The target is an acylphosphatase from Methylocystaceae.

Target sequence: MRRKALRIIVSGRVQGVGFRAFLAHAAARLELSGFARNRGQDEVETLVAGEATALEDFARLARHGPPGARVESYREEEASAAEAGEAGFVVAPSV

Starting antibody Fv, with each chain numbered sequentially: VH: QVQLVQSGAEVKKPGSSVKVSCKASGGTLSKIFISWVRQAPGQGLEWMGGILPSLGITNYAQKFQGRVTITADESTSTAYMELSSLRSEDTAVYYCAREQRSSSGLDFWGQGTLVTVSS VL: DIQMTQSPSSLSASVGDRVTITCRASQSINTYLNWYQQKPGKAPKLLIYAASKLQSGVPSRFSGSGSGTDFTLTISSLQPEDFATYYCQQGMGGPYTFGQGTKVEIK

Folding the sequences together gives this model.
Amino acid sequence: MRRKALRIIVSGRVQGVGFRAFLAHAAARLELSGFARNRGQDEVETLVAGEATALEDFARLARHGPPGARVESYREEEASAAEAGEAGFVVAPSV
Amino acid sequence: QVQLVQSGAEVKKPGSSVKVSCKASGGTLSKIFISWVRQAPGQGLEWMGGILPSLGITNYAQKFQGRVTITADESTSTAYMELSSLRSEDTAVYYCAREQRSSSGLDFWGQGTLVTVSS
Amino acid sequence: DIQMTQSPSSLSASVGDRVTITCRASQSINTYLNWYQQKPGKAPKLLIYAASKLQSGVPSRFSGSGSGTDFTLTISSLQPEDFATYYCQQGMGGPYTFGQGTKVEIK
Repeated sequence: MRRKALRIIVSGRVQGVGFRAFLAHAAARLELSGFARNRGQDEVETLVAGEATALEDFARLARHGPPGARVESYREEEASAAEAGEAGFVVAPSV
Repeated sequence: QVQLVQSGAEVKKPGSSVKVSCKASGGTLSKIFISWVRQAPGQGLEWMGGILPSLGITNYAQKFQGRVTITADESTSTAYMELSSLRSEDTAVYYCAREQRSSSGLDFWGQGTLVTVSS
Repeated sequence: DIQMTQSPSSLSASVGDRVTITCRASQSINTYLNWYQQKPGKAPKLLIYAASKLQSGVPSRFSGSGSGTDFTLTISSLQPEDFATYYCQQGMGGPYTFGQGTKVEIK
């Protein structure tokens, strides 16, 4: 199993601060596929798949977020690579 | 095993800037996070920010946002921390350290660079 | 920012004593808690990472425990070379923050 996936949910001052774009940039540079989206009024959800060490780097970046963000809670869980799709990282519609 | 070697001590005037280097020897900076931590005389440790050198992606502690710039040159395996608008309370030893990938533990530290800010 | 509070600020103990240092986070940091030892004039040295994992080359008399908000560093039998200041640090998210330190003096 060379490809793994994570679902990450962050909350706090994470919407309206460029968080999803930050994650998309990181994912592109780390060659990860998946999506990021706003959830409700105070969360960002990201599901990301790729090489295990790249996922660790991505998770570390997500715990900090972009300038202007304040991550007040963080959780991650293992996910299936199928949920991330096969290629590319997109900013998905809010839920 | 990676060693982190920092540039030498500096004496600076208030209002000026300092740029400290941190060179990896015996390895590379690629695919690891480098953190910068300072310690004022007789005080505790304060994290300033970090960089993933292979991607140039940085994060800064809010306290230093706007005054600190962290960069890296992967071709020379060297990270840099520049702190501007120096004040006397910026007098400290400045460390670079390697951050473990999954734990965020700082497992290898440079020797430290004393920066003294005085008029 | 996540505040890290260490207790005690300092202590004196004899060689062979069991020493316990505590660290409390202002919010849950899961197991993203690291412990460091710093001797005068030297850079800090990582002792424990991920709350309880012993860093390579660190003597087994050092151990860590806890998760969430309450964490403990234990030295099971204090040695003369253990005179130092000890710091906890949360590594969950930005900015990383350190406790104020615990100075351990050997009687």

Every structure and binding outcome here is predicted from modeled complexes, and none is measured.

We begin with heavy S104Y, for which the model expects binding to fall. In the starting design, our baseline, this CDR-H3 serine hydrogen-bonds to the target's Arg63. Tyrosine instead lies against Arg63 and Arg60, while light Gly91 loses its backbone hydrogen bond to Arg63. In these surroundings the ring apparently does not repay what it disturbs, so we keep the serine.

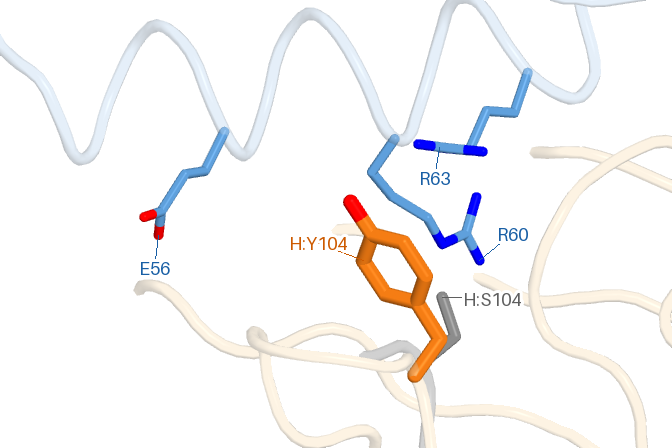
Heavy S104Y beside the target's Glu56, Arg60 and Arg63, with the old side chain gray, the new one orange and target residues blue. These views use one predicted model apiece and draw its polar contacts as dashes; a bond that most other predictions lack is treated as absent in the text.

The binder bearing heavy F33L and heavy E99D is predicted to stick far worse than the baseline. Heavy Phe33, in CDR-H1, rests against the target's Asp57, Arg60 and Leu61, and heavy Glu99, in CDR-H3, forms a salt bridge with Arg60. With both shortened, the model cannot place the binder reliably. Lost reach toward Arg60 is a plausible cause, but we cannot divide the blame.

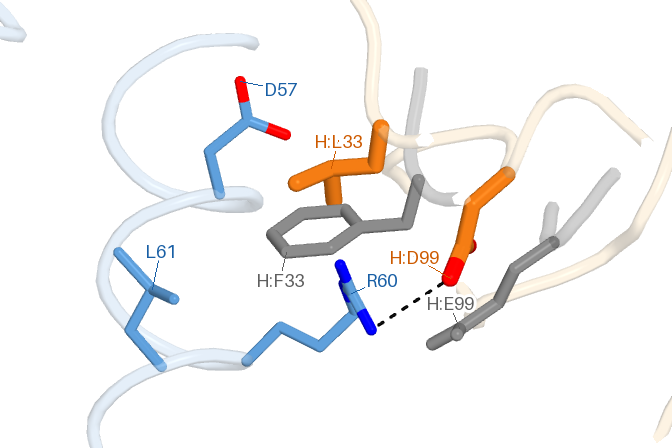
Heavy F33L and E99D with the target's Asp57, Arg60 and Leu61.

Next we modify the binder through heavy N59L, and its predicted affinity rises. The CDR-H2 asparagine hydrogen-bonds to the target's Arg60 and touches His64. Leucine gives up that bond, stays against His64 and reaches Leu61. This face of the helix seems to reward a nonpolar partner, perhaps because heavy Glu99 already answers the arginine's charge. The design becomes our baseline.

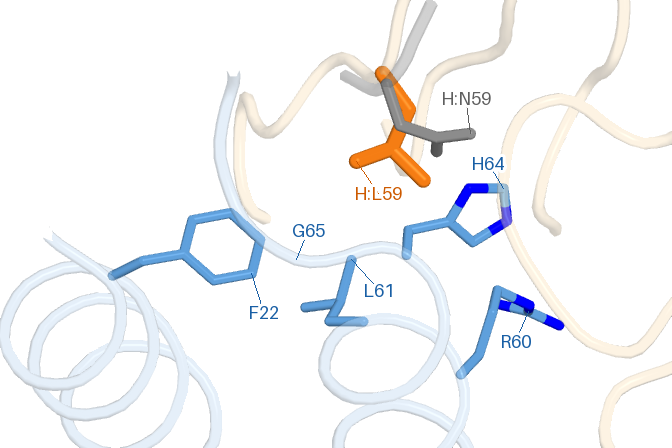
Heavy N59L with the target's Arg60, Leu61 and His64.

For light M92Y, the model expects binding to fall sharply. This CDR-L3 methionine leans on the target's Tyr74 and hydrogen-bonds to Arg63 through its backbone. Tyrosine does both and adds a hydrogen bond to the Tyr74 backbone. Elsewhere, light Gly91 loses its bond to Arg63, and heavy Arg101 its packing on the target's Asp57. The ring may shift the fit, though the contacts hardly explain so large a drop. Methionine stays.

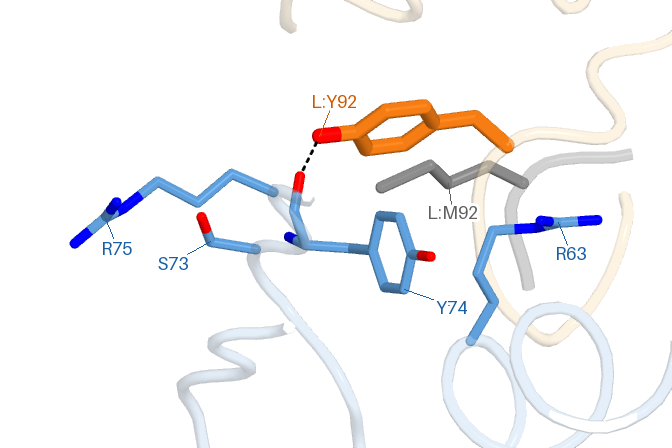
Light M92Y with the target's Arg63, Ser73 and Tyr74.

With heavy S102R, the binder should stick about as well as the baseline, according to the model. The CDR-H3 serine only grazes the target's Glu56 and Arg63. Arginine settles against Glu56, but without a salt bridge. Opposite charges near each other need not pay, and we leave this change behind.

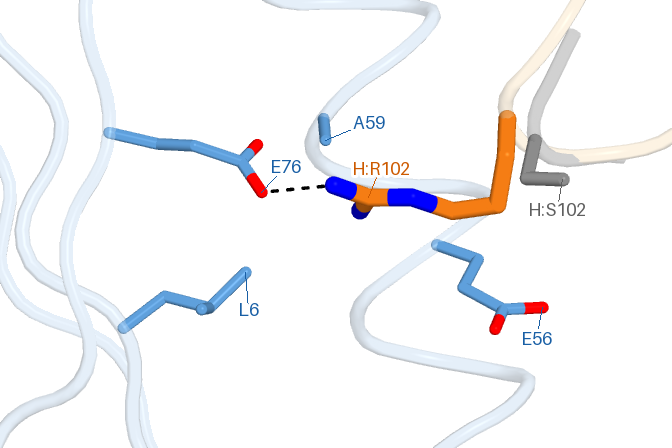
Heavy S102R with the target's Glu56, Ala59 and Glu76.

The change light Y32D sends predicted affinity steeply down. The CDR-L1 tyrosine lies against the target's Arg63. Aspartate might look like a natural partner for arginine, yet the model finds no dependable arrangement for the complex. Probably the arginine benefits from a broad ring that a short carboxylate cannot replace. We keep tyrosine.

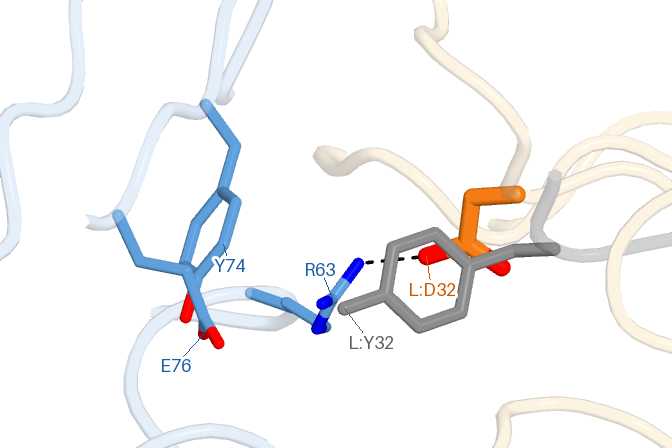
Light Y32D with the target's Arg63, Tyr74 and Glu76.

For light G93L, the model expects binding to rise. This CDR-L3 glycine scarcely meets the target's Arg63 and His64. Leucine reaches Arg63, Val71 and Glu72, at the beginning of a target strand. Light Gly91 loses its bond to Arg63, and light Met92 its contact with the target's Tyr74, but filling this space with a medium-sized nonpolar group seems worth the price. This is the new baseline.

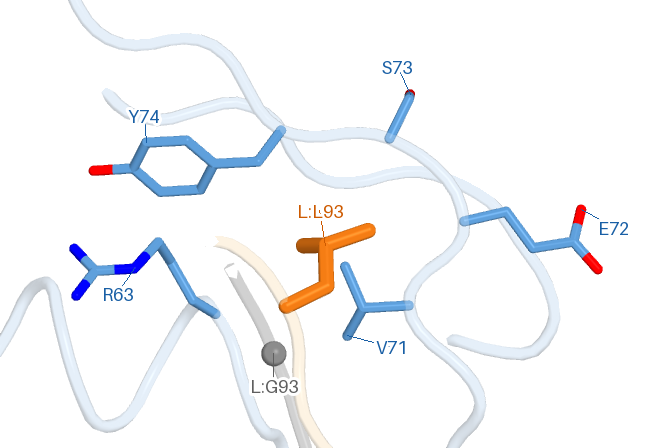
Light G93L with the target's Arg63, Val71 and Glu72.

The binder carrying heavy R101L and light L93I is predicted to stick less well than the baseline. In CDR-H3, leucine still touches the target's Glu56 and Asp57, but the arginine's salt bridge to Asp57, contact with Thr53 and backbone bond to Arg60 are gone. Light Ile93 keeps the target's Val71 while trading Arg63 and Glu72 for Ser73 and Tyr74. The salt bridge is a tempting explanation, but either change could be responsible. Neither goes forward.

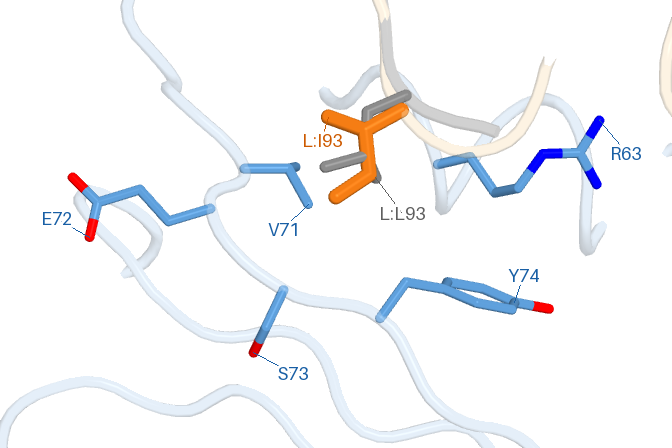
Light L93I with the target's Arg63, Val71, Glu72, Ser73 and Tyr74.

Now we make heavy F33S, and computed affinity falls a long way. Phenylalanine packs against the target's Arg60, whereas serine hydrogen-bonds to it. Meanwhile, the backbones of heavy Gln100 and Arg101 lose their bonds to that arginine, and light Tyr96 loses its bond to the target's His64. The ring's bulk may support the arrangement around Arg60 in a way a small polar group cannot. We retain it.

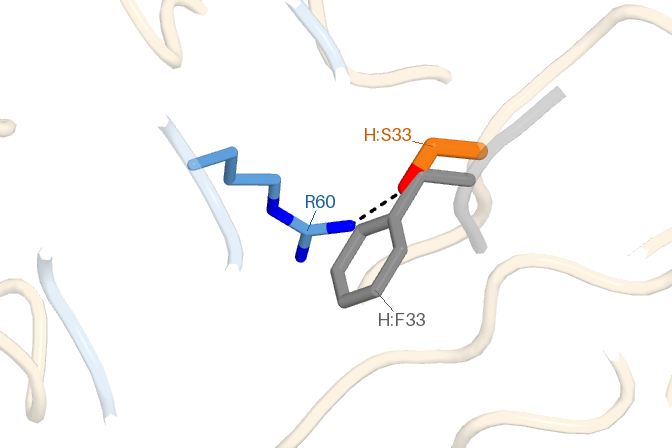
Heavy F33S with the target's Arg60.

For heavy I57W, the model expects weaker binding. The CDR-H2 isoleucine sits against the target's His25, Ala26 and Leu61, spanning two helices. Tryptophan keeps Leu61 but otherwise turns to Phe22, Arg60 and His64. Heavy Trp47 then loses His64, and heavy Leu59 loses Leu61. The large ring appears to displace useful neighbors, so isoleucine stays.

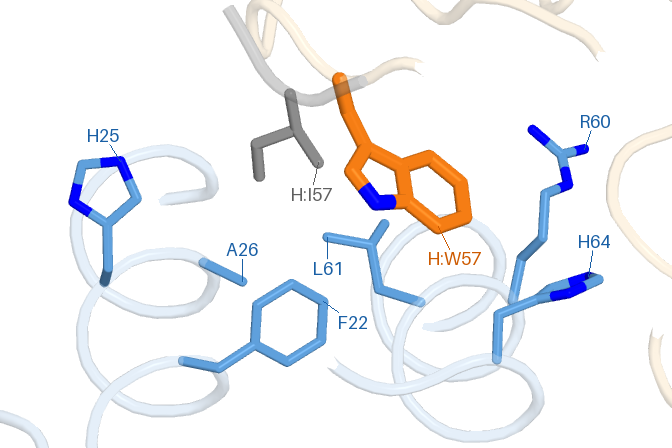
Heavy I57W with the target's Phe22, His25, Ala26, Arg60, Leu61 and His64.

The binder bearing heavy S104Y and light Y96I is predicted to stick better than the baseline. Heavy Tyr104 again exchanges the serine's bond to the target's Arg63 for packing on Arg60 and Arg63, and now also hydrogen-bonds to the Glu56 backbone. In CDR-L3, light Tyr96 packs against and bonds to the target's His64, while isoleucine merely brushes Arg60.

Recall that S104Y alone lowered predicted binding. Removing one ring may make room for the other, but the baseline has also changed since then, and we have no design with Y96I alone. We carry both forward as the new baseline.

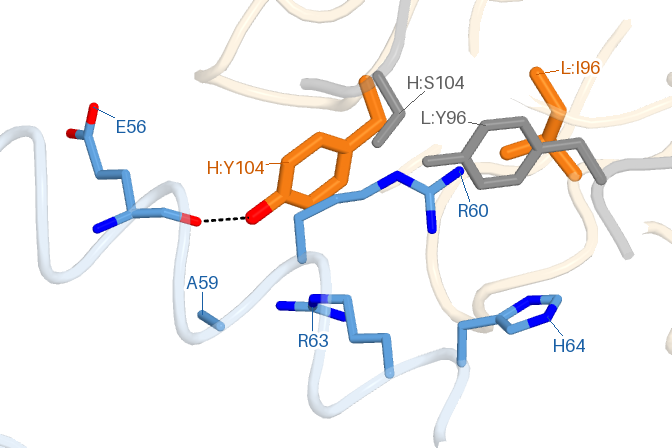
Heavy S104Y and light Y96I with the target's Glu56, Arg60, Arg63 and His64.

When we introduce heavy Y104L, predicted affinity falls. Leucine keeps contact with the target's Arg60 and picks up His64, but loses both Arg63 and the bond to the Glu56 backbone. Nonpolar bulk alone seems insufficient. In this setting, tyrosine's flat ring and hydroxyl appear to suit the helix better, and we keep it.

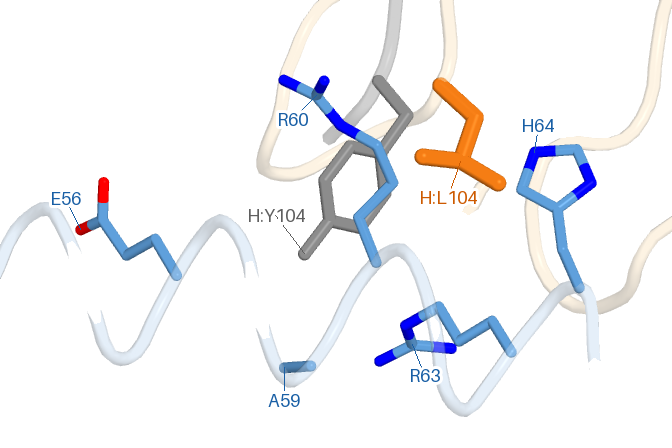
Heavy Y104L with the target's Glu56, Arg60, Arg63 and His64.

For heavy L55Y, the model expects binding to hold. At this CDR-H2 position, both residues rest on the target's Arg29 and Leu30 and make a backbone hydrogen bond to Arg29. Some contacts shift elsewhere, and heavy Tyr104 loses its bond to the target's Glu56. The site seems to accept a ring without rewarding it, so the baseline stands.

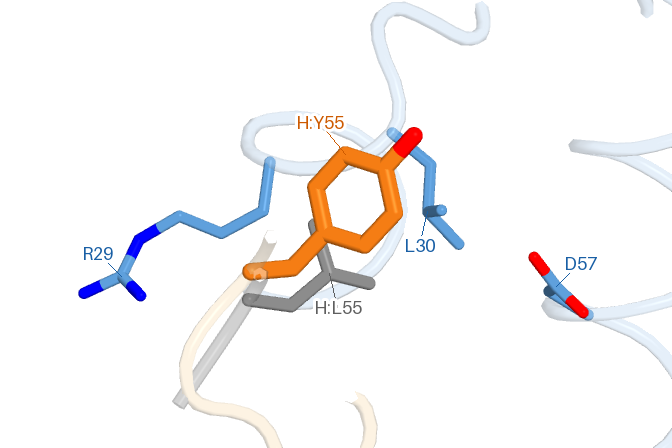
Heavy L55Y with the target's Arg29, Leu30 and Asp57.

With heavy F33Q and light M92E, the binder is expected to stick worse than the baseline. Heavy Gln33 hydrogen-bonds to the target's Asp57 instead of packing on Arg60. Light Glu92 keeps the backbone bond to the target's Arg63 and adds a salt bridge, but lets go of Tyr74. The polar gains may not cover the lost packing, though we cannot separate the two changes. Both are dropped.

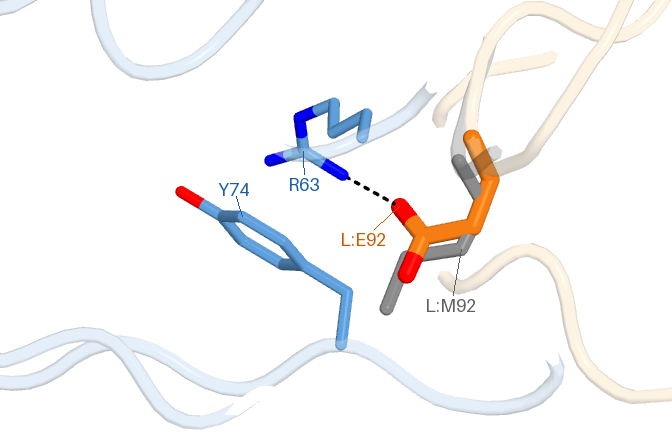
Light M92E with the target's Arg63 and Tyr74.

We alter the binder through light L93W, and its modeled affinity falls. In this baseline, leucine touches the target's Val71, Glu72 and Ser73, and tryptophan extends that to Arg63 and Tyr74. But hydrogen bonds disappear between light Gln27 and the target's Glu72, light Gly94 and Arg60, and heavy Tyr104 and Glu56. The ring probably demands more room than the fit allows. Leucine remains.

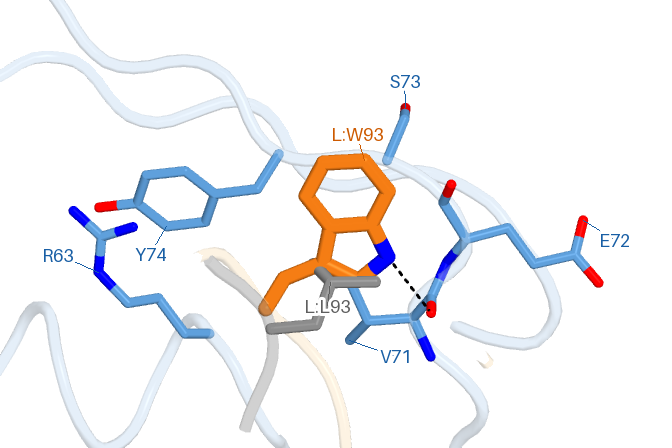
Light L93W with the target's Arg63, Val71, Glu72, Ser73 and Tyr74.

For heavy L52S, the model expects binding to stay about level. The CDR-H2 leucine touches the target's Asp57, while serine makes no lasting contact, and heavy Phe33 also slips off the target's Arg60. A nonpolar group against a carboxylate may contribute little, though it is unclear why the lost Phe33 contact goes unpunished. The baseline is unchanged.

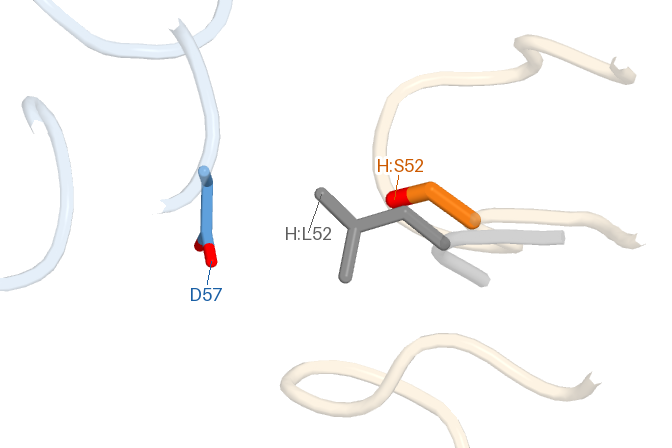
Heavy L52S with the target's Asp57.

The best design, then, combines heavy N59L and S104Y with light G93L and Y96I. It is predicted to bind far better than the start, and the model is confident in its interface.

Final sequence: VH: QVQLVQSGAEVKKPGSSVKVSCKASGGTLSKIFISWVRQAPGQGLEWMGGILPSLGITLYAQKFQGRVTITADESTSTAYMELSSLRSEDTAVYYCAREQRSSYGLDFWGQGTLVTVSS VL: DIQMTQSPSSLSASVGDRVTITCRASQSINTYLNWYQQKPGKAPKLLIYAASKLQSGVPSRFSGSGSGTDFTLTISSLQPEDFATYYCQQGMLGPITFGQGTKVEIK

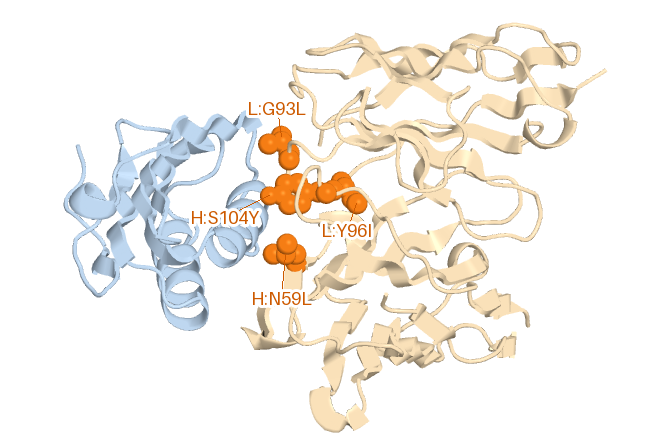
The whole final complex, with the target pale blue, the binder pale orange and the side chains that differ from the start as orange spheres.

So what does this target want? The predictions favor a binder that surrounds the helix bearing its Asp57, Arg60, Leu61, Arg63 and His64. They favor aromatic rings at the arginines: heavy Phe33 by Arg60, light Tyr32 by Arg63, and heavy Tyr104 against both, although that last ring is favored only in a design that also has light Ile96. The salt bridges from heavy Glu99 to Arg60 and heavy Arg101 to Asp57 look worth keeping, though neither position is tested alone.

On either side, the predictions favor medium-sized nonpolar residues: heavy Ile57 and Leu59 around the target's Leu61, and light Met92 and Leu93 along its stretch from Val71 to Tyr74. Heavy positions 52, 55 and 102 tolerate the substitutions tried, without gain.

What they disfavor is trading heavy Phe33 or light Tyr32 for a small polar residue, or forcing a large ring into heavy 57, light 92 or light 93. A new contact here has to be weighed against what it costs the rest of the interface.